Target, an HPt domain-containing protein from Bordetella: MLLDLQTLAELYPDRAGRCQFLRRAVEILRDDRRDLRRALAGRACARAGDLAHRIQGSVAFLTGQPEQAASLLQPLARAIKQGLPPGSQQVQDIAQAHLLALESTIEKTIGELEP

Starting antibody Fv: VH: QVQLVQSGAEVKKPGSSVKVSCKASGGSISKFAVGWVRQAPGQGLEWVGSVSAFFDTTNYARKFQGRVTITADKSSNIAYMELTSLRFEDTAVYYCARGLIPFTRSPDGRVWILDAVWGQGTTVTVSS VL: QSALTQPPSASGSPGQSVTISCTGTYNDIGGYDLVSWYQQHAGKVPKLMIFEVSNRPSGVPDRFSGSKSGNTASLTVSGLQAEDEADYYCSSVDVSKDVTVFGGGTKLTVL

Computed backbone of the complex, before any changes:
Amino acid sequence: MLLDLQTLAELYPDRAGRCQFLRRAVEILRDDRRDLRRALAGRACARAGDLAHRIQGSVAFLTGQPEQAASLLQPLARAIKQGLPPGSQQVQDIAQAHLLALESTIEKTIGELEP
Amino acid sequence: QVQLVQSGAEVKKPGSSVKVSCKASGGSISKFAVGWVRQAPGQGLEWVGSVSAFFDTTNYARKFQGRVTITADKSSNIAYMELTSLRFEDTAVYYCARGLIPFTRSPDGRVWILDAVWGQGTTVTVSS
Amino acid sequence: QSALTQPPSASGSPGQSVTISCTGTYNDIGGYDLVSWYQQHAGKVPKLMIFEVSNRPSGVPDRFSGSKSGNTASLTVSGLQAEDEADYYCSSVDVSKDVTVFGGGTKLTVL
Repeated sequence: MLLDLQTLAELYPDRAGRCQFLRRAVEILRDDRRDLRRALAGRACARAGDLAHRIQGSVAFLTGQPEQAASLLQPLARAIKQGLPPGSQQVQDIAQAHLLALESTIEKTIGELEP
Repeated sequence: QVQLVQSGAEVKKPGSSVKVSCKASGGSISKFAVGWVRQAPGQGLEWVGSVSAFFDTTNYARKFQGRVTITADKSSNIAYMELTSLRFEDTAVYYCARGLIPFTRSPDGRVWILDAVWGQGTTVTVSS
Repeated sequence: QSALTQPPSASGSPGQSVTISCTGTYNDIGGYDLVSWYQQHAGKVPKLMIFEVSNRPSGVPDRFSGSKSGNTASLTVSGLQAEDEADYYCSSVDVSKDVTVFGGGTKLTVL
């Protein structure tokens, strides 16, 4: 998934501001992803549902692609509503892997913005 | 760059309803929240509520609960605020503004802050 | 009543610094970095001066700065100029209620 650099430049016209924003964004996304993993492991479905919904919004904002964010997170949200039936681990692993890749993309972009 | 353009001034009678529009250009309302703020003559800024397409949520200030409906129509790129059972004290300028997720440590991530992009305002006058 | 408390007025002479306070609670100011400040000249749309406590949007002069300590946020305007005469509003999110709150506003007079 690619970042919506145009929107970021509109909000943070200078490079330092964009960099600071992206550092905050990757920290929050990483914490939310870890919290989601913990909630899923503990079968805290109400908490996991809230986290999945928040992460979907964060991904949609960062990438500018709400359809892609929904395709990633809606299968997991459905599994959570169903009480995490047997076989739902694959949906969880797919979401985790894509979120890790997005975090890596953010880190790479930060490195390109800093001298 | 995102711009927000609001519908024109309205004069309404007490007990009626008003529906103010907020059209976005230069960006999709599916990518940000739209918040509504009003200002009565000689008074301060007062938050009315917001809508988010990402979270499929609305939030209303408690004093407007039951009288306000805020919606977003993605196909037209227009957000709306409808206020019913109008009273004389609802006379105000009504602003729409872009709301963004603050990427700070927040407990739920559904929190919005209003940024620099505001509509020009819509004057609503409630008069007999 | 405003959820955030601001002094109703402030004043300073050209070249001086003025600080406007905004006091709330842990849930809207103290616990999170969600404070914004708006400048409003008479008859104009509010202009965002500061967001997330201390960040300036592009185009806002560096003589405007924001900070917080405990449950009180502050906007400092240094090197006062005549055009700084305006109403200033703080805003934040009360995370316990998921609502945006505003201060009552401060009328800044440049003497």

The site is mostly helical. It includes a hydrophobic patch formed by Leu11, Phe21, Ala25, Ile28, Phe61, Leu62 and the loop residue Tyr12, along with charged residues such as Arg24, Asp31 and Arg54. Binder residues carry H: or L: for the heavy or light chain, each numbered sequentially, and target residues have no prefix. All structures and binding effects here are computed, and none should be taken as a laboratory result. Each variant is made from and compared with the incumbent, the best design so far.

## Variant 1

Q: What comes of changing H:lysine 31 to arginine and H:phenylalanine 54 to tyrosine?

A: The variant is a poorer predicted binder, and the starting design stays. There, H:Lys31 in CDR-H1 forms a salt bridge with Asp4 and hydrogen-bonds to the Gly64 backbone, while H:Phe54 in CDR-H2 rests on Ala60 and Phe61. A bulkier cation or an added hydroxyl may fit badly, but the variant has no reliable pose to confirm either.

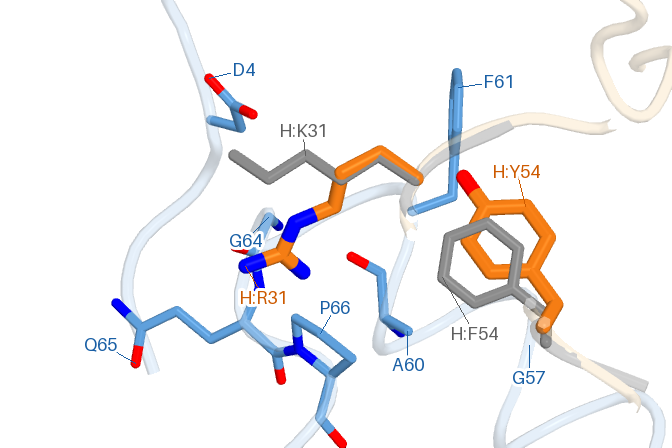
H:lysine 31 to arginine and H:phenylalanine 54 to tyrosine, overlaid on the earlier pose near Asp4, Ala60, Phe61 and Gly64, with old side chains gray, new ones orange and target residues blue. Here and below, any dashes link polar atoms that lie close in one sampled model; the text counts only contacts that most of the models share.

## Variant 2

Q: How does the design fare with H:phenylalanine 54 to aspartate, H:arginine 105 to glutamine and H:arginine 110 to histidine?

A: The set is predicted to be harmful and is dropped. No trustworthy complex emerges. Aspartate puts a charge where a ring met nonpolar surface, and glutamine cannot reproduce the salt bridge from H:Arg105 in CDR-H3 to Asp31. Either could matter, whereas H:Arg110 only grazes the target.

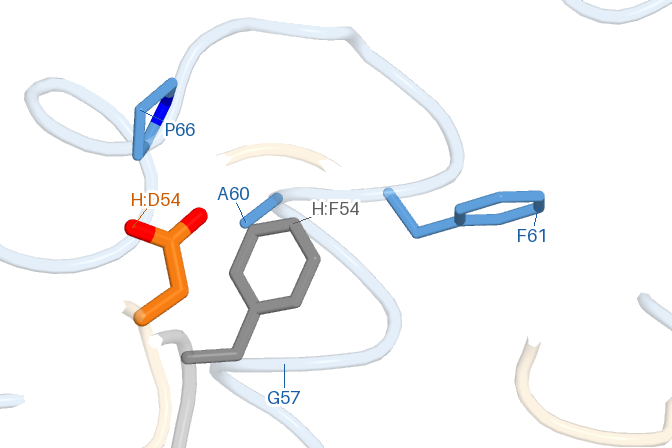
H:phenylalanine 54 to aspartate, superimposed on the earlier pose beside Ala60 and Phe61.

## Variant 3

Q: What follows from H:arginine 98 to tyrosine, H:aspartate 108 to alanine and L:glutamate 52 to leucine?

A: This is a poorer predicted binder, so the incumbent holds. The two CDR-H3 residues have only marginal contacts, but L:Glu52 in CDR-L2 pairs with Arg24. Losing that salt bridge is a plausible cost, although the variant's placement is too uncertain to tell.

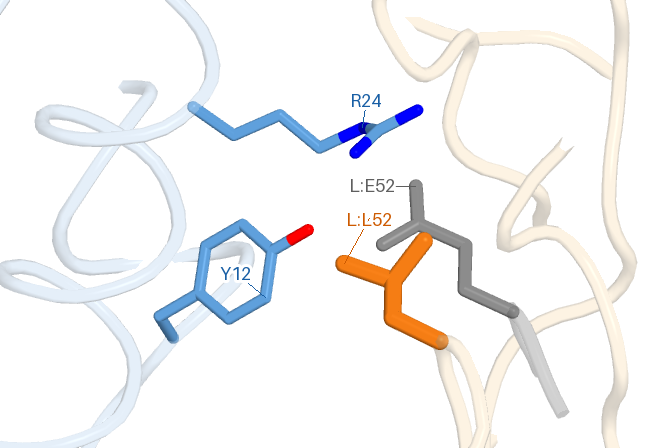
L:glutamate 52 to leucine, with Tyr12 and Arg24.

## Variant 4

Q: What is the effect of H:serine 28 to alanine with H:isoleucine 101 to leucine?

A: The pair is predicted to be very helpful, and the variant becomes the incumbent. H:Ile101 in CDR-H3 merely brushes Gly57 and Phe61, whereas H:Leu101 packs against Phe61 and makes a backbone hydrogen bond to Tyr12. H:Phe32 also gains contact with Leu11. Moving the side-chain branch away from the backbone may help the loop settle. Position 28 in CDR-H1 has no lasting contact either way, though an indirect contribution remains possible.

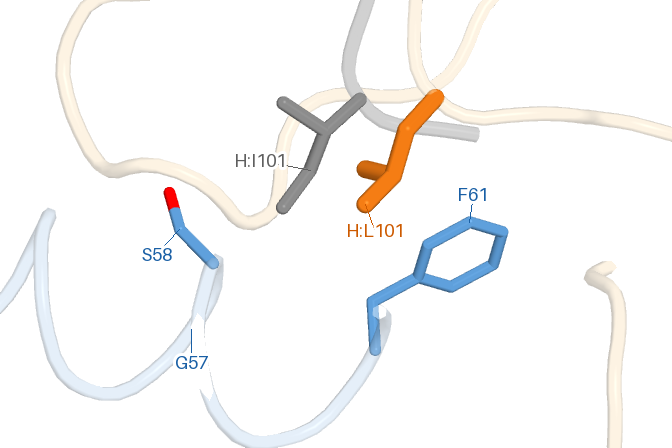
H:isoleucine 101 to leucine, near Gly57, Ser58 and Phe61.

## Variant 5

Q: What happens with H:phenylalanine 54 to isoleucine, H:phenylalanine 103 to glutamine and H:glycine 109 to glutamine?

A: Predicted binding is much poorer, and the mutations are discarded. In the incumbent, H:Phe54 covers Ala60, Phe61, Gly64 and Pro66, and H:Phe103 in CDR-H3 lies against Tyr12, Phe21 and Arg24. Removing both rings probably sacrifices nonpolar packing, and glutamine may crowd the spot near Arg54 that H:Gly109 skims. No dependable pose is available to check this.

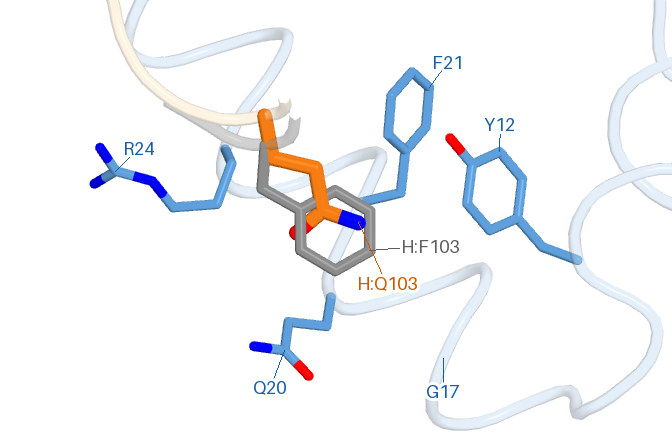
H:phenylalanine 103 to glutamine, among Tyr12, Phe21 and Arg24.

## Variant 6

Q: Where do H:alanine 28 to threonine and H:lysine 31 to methionine leave the design?

A: They make it a far poorer predicted binder and are not kept. H:Met31 still touches Thr7 and Gly64 but lacks lysine's salt bridge to Asp4 and hydrogen bond to the Gly64 backbone. H:Phe32 loses Leu11 too. Since position 28 remains out of steady contact, the missing amino group is the likelier cause.

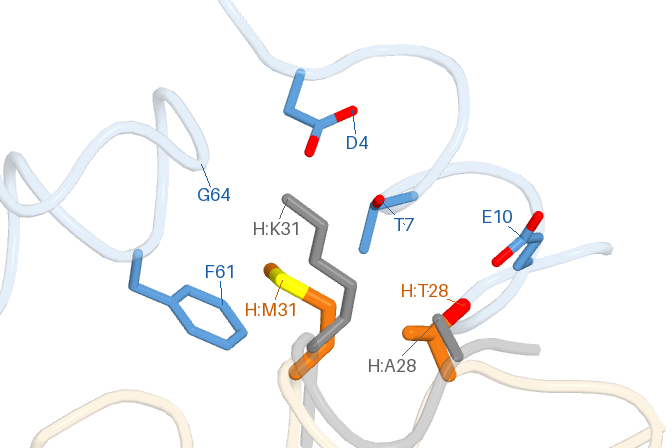
H:lysine 31 to methionine and H:alanine 28 to threonine, shown with Asp4, Thr7 and Gly64.

## Variant 7

Q: What results from H:lysine 31 to arginine, H:arginine 105 to asparagine and H:aspartate 108 to arginine?

A: The combination is predicted to be very harmful, leaving the incumbent in place. The complex cannot be modelled with confidence. Asparagine gives up the charge that pairs H:Arg105 with Asp31, and arginine at 31 may not match lysine's geometry at Asp4 and Gly64. Position 108 has only glancing contacts with His53 and Arg54, so its role is unclear.

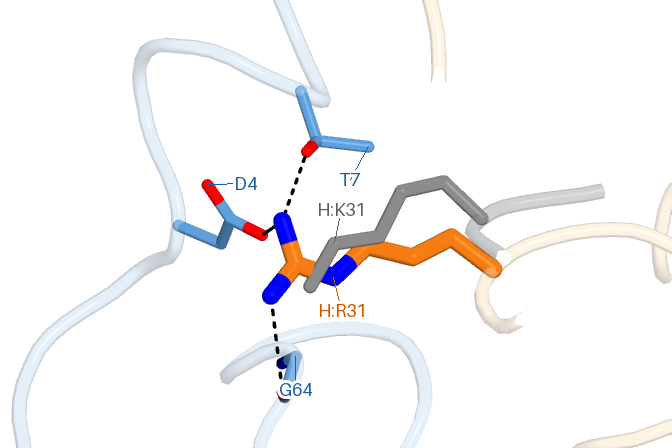
H:lysine 31 to arginine, beside Asp4, Thr7 and Gly64.

## Variant 8

Q: How do H:lysine 31 to leucine, H:arginine 98 to isoleucine and H:serine 106 to glutamine play out?

A: The result is a much poorer predicted binder, which is set aside. Leucine cannot make the polar bonds of H:Lys31, and isoleucine shortens a side chain that now packs against Leu11. H:Ser106 scarcely reaches Arg54. With no credible pose, the losses remain inferences.

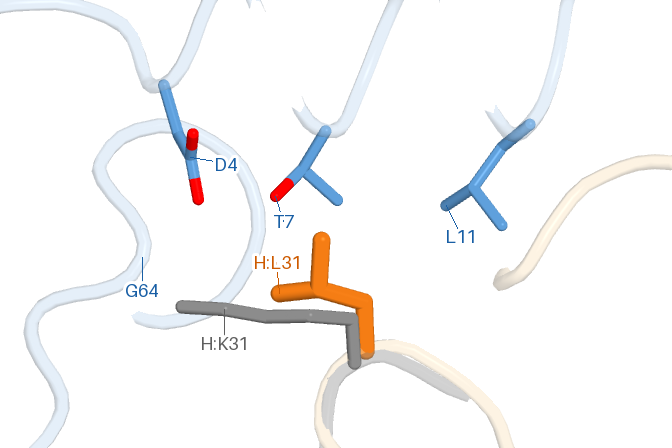
H:lysine 31 to leucine, laid onto the earlier pose near Asp4, Thr7 and Gly64.

## Variant 9

Q: What do H:phenylalanine 55 to tyrosine, H:leucine 100 to isoleucine and H:arginine 110 to threonine do?

A: Together they are predicted to be strongly harmful and are rejected. All three original residues provide packing: H:Phe55 in CDR-H2 on Gly57, H:Leu100 in CDR-H3 on Leu11 and Tyr12, and H:Arg110 on His53. These fits may be sensitive to shape, but the variant yields no firm pose that would single one out.

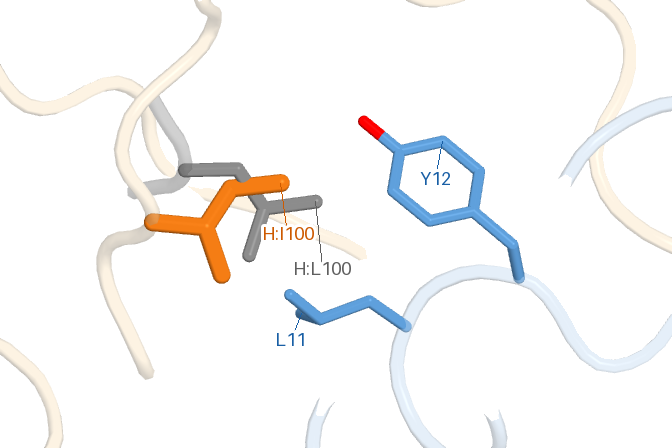
H:leucine 100 to isoleucine, next to Leu11 and Tyr12.

## Variant 10

Q: What comes of H:aspartate 108 to lysine, H:isoleucine 113 to alanine and L:asparagine 55 to lysine?

A: This is a better predicted binder, and it takes over as incumbent. L:Lys55 in CDR-L2 reaches Gln20, where asparagine had no steady contact. H:Phe103 and H:Arg105 both gain packing on Ile28, although H:Arg105 also nears the like-charged Arg47. H:Lys108 only skirts Asp50, His53 and Arg54, and position 113 has no stable contact before or after. Added reach and packing may explain the gain, but no single mutation can be credited.

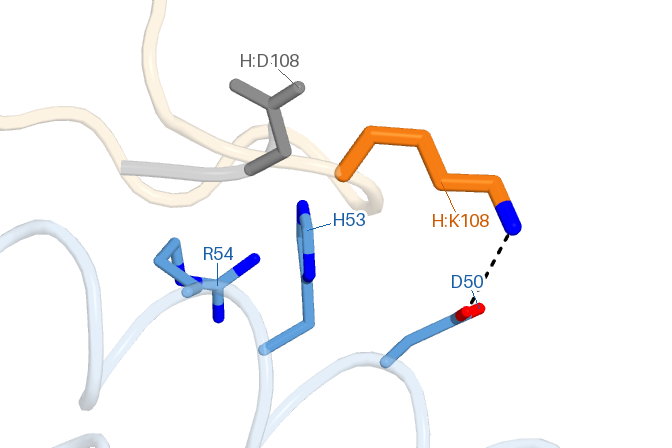
H:aspartate 108 to lysine, near Asp50, His53 and Arg54.

## Variant 11

Q: How does the design respond to H:phenylalanine 55 to glutamate, H:phenylalanine 103 to lysine and L:serine 58 to phenylalanine?

A: It becomes a far poorer predicted binder, so the incumbent stays. H:Phe103 nestles among Phe21, Ala25, Ile28, Ser58, Phe61 and Leu62, a largely nonpolar pocket where a charge would probably be costly. Glutamate likewise removes the ring lying on Gly57, while L:Ser58 has no steady contact to lose. The variant's own pose is unresolved.

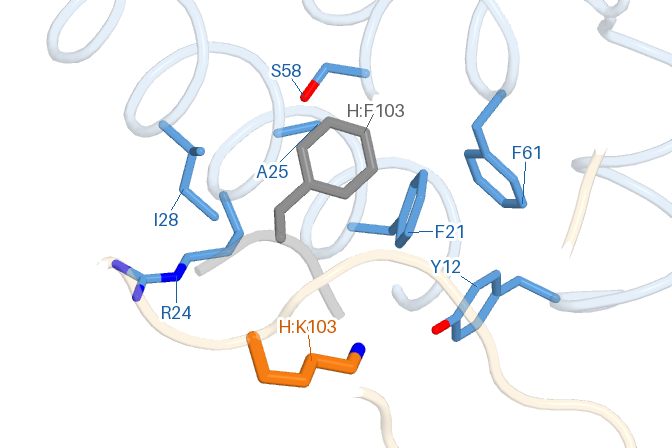
H:phenylalanine 103 to lysine, surrounded by Phe21, Ala25, Ile28 and Phe61.

## Variant 12

Q: What follows from H:proline 102 to histidine and H:threonine 104 to valine?

A: The pair is predicted to be very helpful and is carried forward. Direct contacts do not explain this: H:His102 loses proline's faint touch on Arg24, and H:Val104, like threonine, only brushes Arg24 and Ile28. CDR-H3 may instead be reseating. H:Leu101 regains its backbone hydrogen bond to Tyr12, H:Pro107 makes one to Arg54, and H:Arg105 trades a salt bridge with Asp32 for one with Glu27. Packing of H:Phe103 on Phe61 and H:Arg105 on Asp31 is lost.

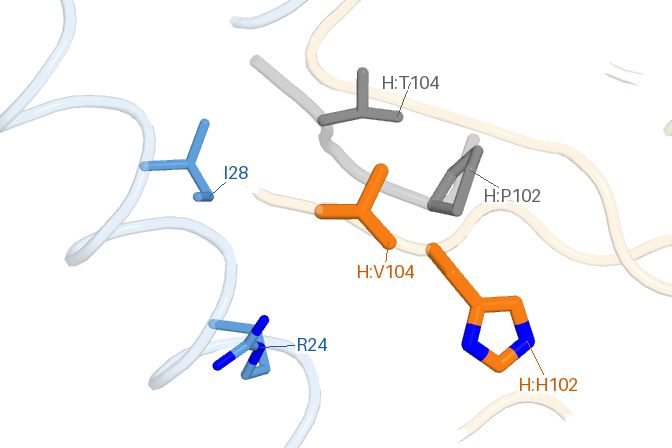
H:threonine 104 to valine and H:proline 102 to histidine, with Arg24 and Ile28.

## Variant 13

Q: What is the effect of H:leucine 100 to methionine, H:leucine 101 to isoleucine and H:phenylalanine 103 to isoleucine?

A: The set is predicted to be very harmful and is not adopted. H:Met100 preserves leucine's contacts, and H:Ile101 keeps its predecessor's while adding Phe21. H:Ile103, however, no longer reaches Arg24 or Ser58, suggesting that it underfills the pocket. H:Pro107 and H:Arg110 lose their hydrogen bonds to Arg54, and H:Arg105 swaps Glu27 for Asp32 and Asp35, so the loop may also shift unfavorably.

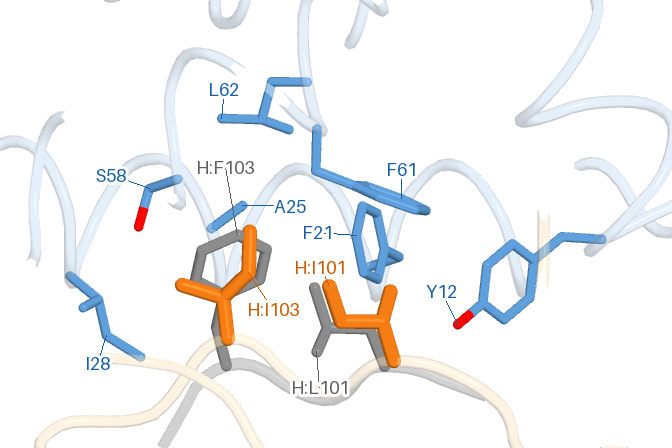
H:phenylalanine 103 to isoleucine and H:leucine 101 to isoleucine, near Tyr12, Phe21, Ile28 and Phe61.

## Variant 14

Q: What happens with H:leucine 101 to methionine, H:proline 107 to aspartate and H:glycine 109 to serine?

A: The variant is a better predicted binder and replaces the incumbent. Flexible H:Met101 retains Tyr12 and Phe61 and extends to Phe21. H:Asp107 keeps the backbone bond to Arg54, and H:Ser109 hydrogen-bonds to Asp32 and Arg54, where glycine made only slight contact. H:Arg110 gains packing on Ser58, and H:Trp112 on Phe61. The benefit may be shared between the packing and the new polar bonds.

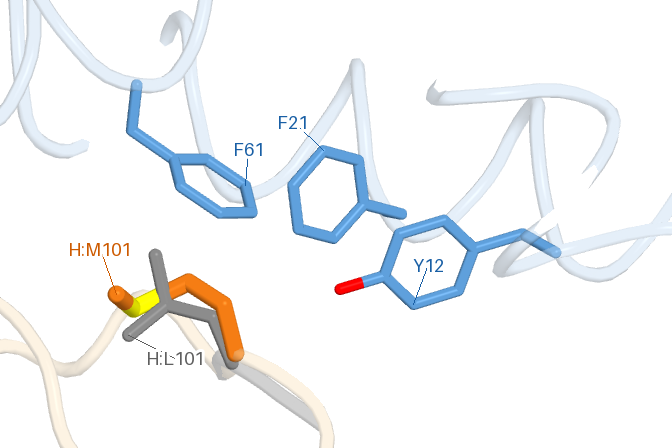
H:leucine 101 to methionine, with Tyr12, Phe21 and Phe61.

## Variant 15

Q: Where do H:arginine 98 to lysine and H:leucine 100 to tyrosine leave the design?

A: It is a much poorer predicted binder, and the incumbent stands. H:Tyr100 packs against Leu11 but loses leucine's contact with Tyr12, perhaps because a flat ring fits this spot badly. H:Lys98 still grazes Leu11 but lacks arginine's light contact with Glu10. Either change could contribute.

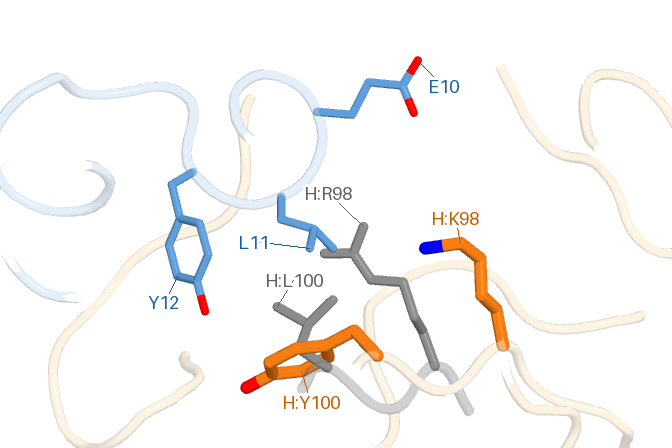
H:leucine 100 to tyrosine and H:arginine 98 to lysine, beside Glu10, Leu11 and Tyr12.

## The best design

Variant 14 is the best overall, combining the mutations retained from variants 4, 10, 12 and 14. It is a far better predicted binder than the start, and its interface is modelled with confidence.

Final sequence: VH: QVQLVQSGAEVKKPGSSVKVSCKASGGAISKFAVGWVRQAPGQGLEWVGSVSAFFDTTNYARKFQGRVTITADKSSNIAYMELTSLRFEDTAVYYCARGLMHFVRSDKSRVWALDAVWGQGTTVTVSS VL: QSALTQPPSASGSPGQSVTISCTGTYNDIGGYDLVSWYQQHAGKVPKLMIFEVSKRPSGVPDRFSGSKSGNTASLTVSGLQAEDEADYYCSSVDVSKDVTVFGGGTKLTVL

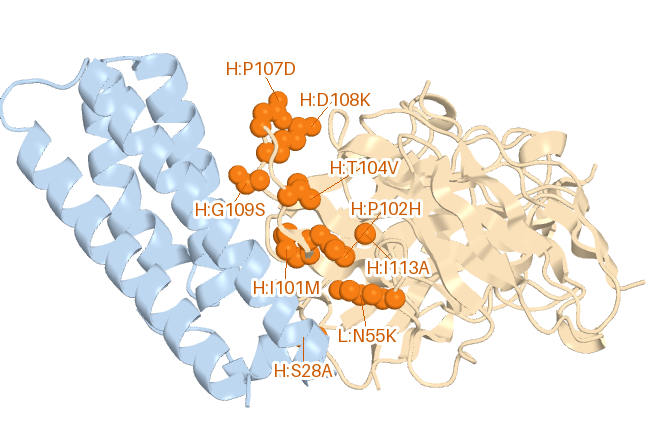
The whole final complex, with the target pale blue, the binder pale orange and side chains that differ from the start as orange spheres.

## What the target wants

The predictions favor a hydrophobic CDR-H3 core: leucine at H:100 against Leu11 and Tyr12, methionine or leucine at H:101 against Phe61, and phenylalanine at H:103 in the pocket lined by Phe21, Ala25, Ile28 and Leu62. Aromatic residues support it, with H:Phe32 on Leu11, H:Phe54 on Ala60 and Phe61, H:Phe55 on Gly57 and H:Trp112 on Phe61.

Around that core, they favor polar partners. In the final model H:Lys31 bonds to Thr7 and Glu10, H:Arg105 pairs with Asp31 despite nearby Arg24, and L:Lys55 hydrogen-bonds to Gln20. H:Ser106, H:Asp107, H:Ser109 and H:Arg110 hydrogen-bond with Arg54, largely through backbone atoms. H:His102 and H:Val104 are worth keeping as a pair, possibly for loop shape.

The predictions argue against polar or smaller replacements for the interface phenylalanines, neutralizing H:Arg105, and replacing H:Lys31, H:Arg98 or H:Leu100, even conservatively. Because every variant combines mutations, these preferences are inferred from groups of changes.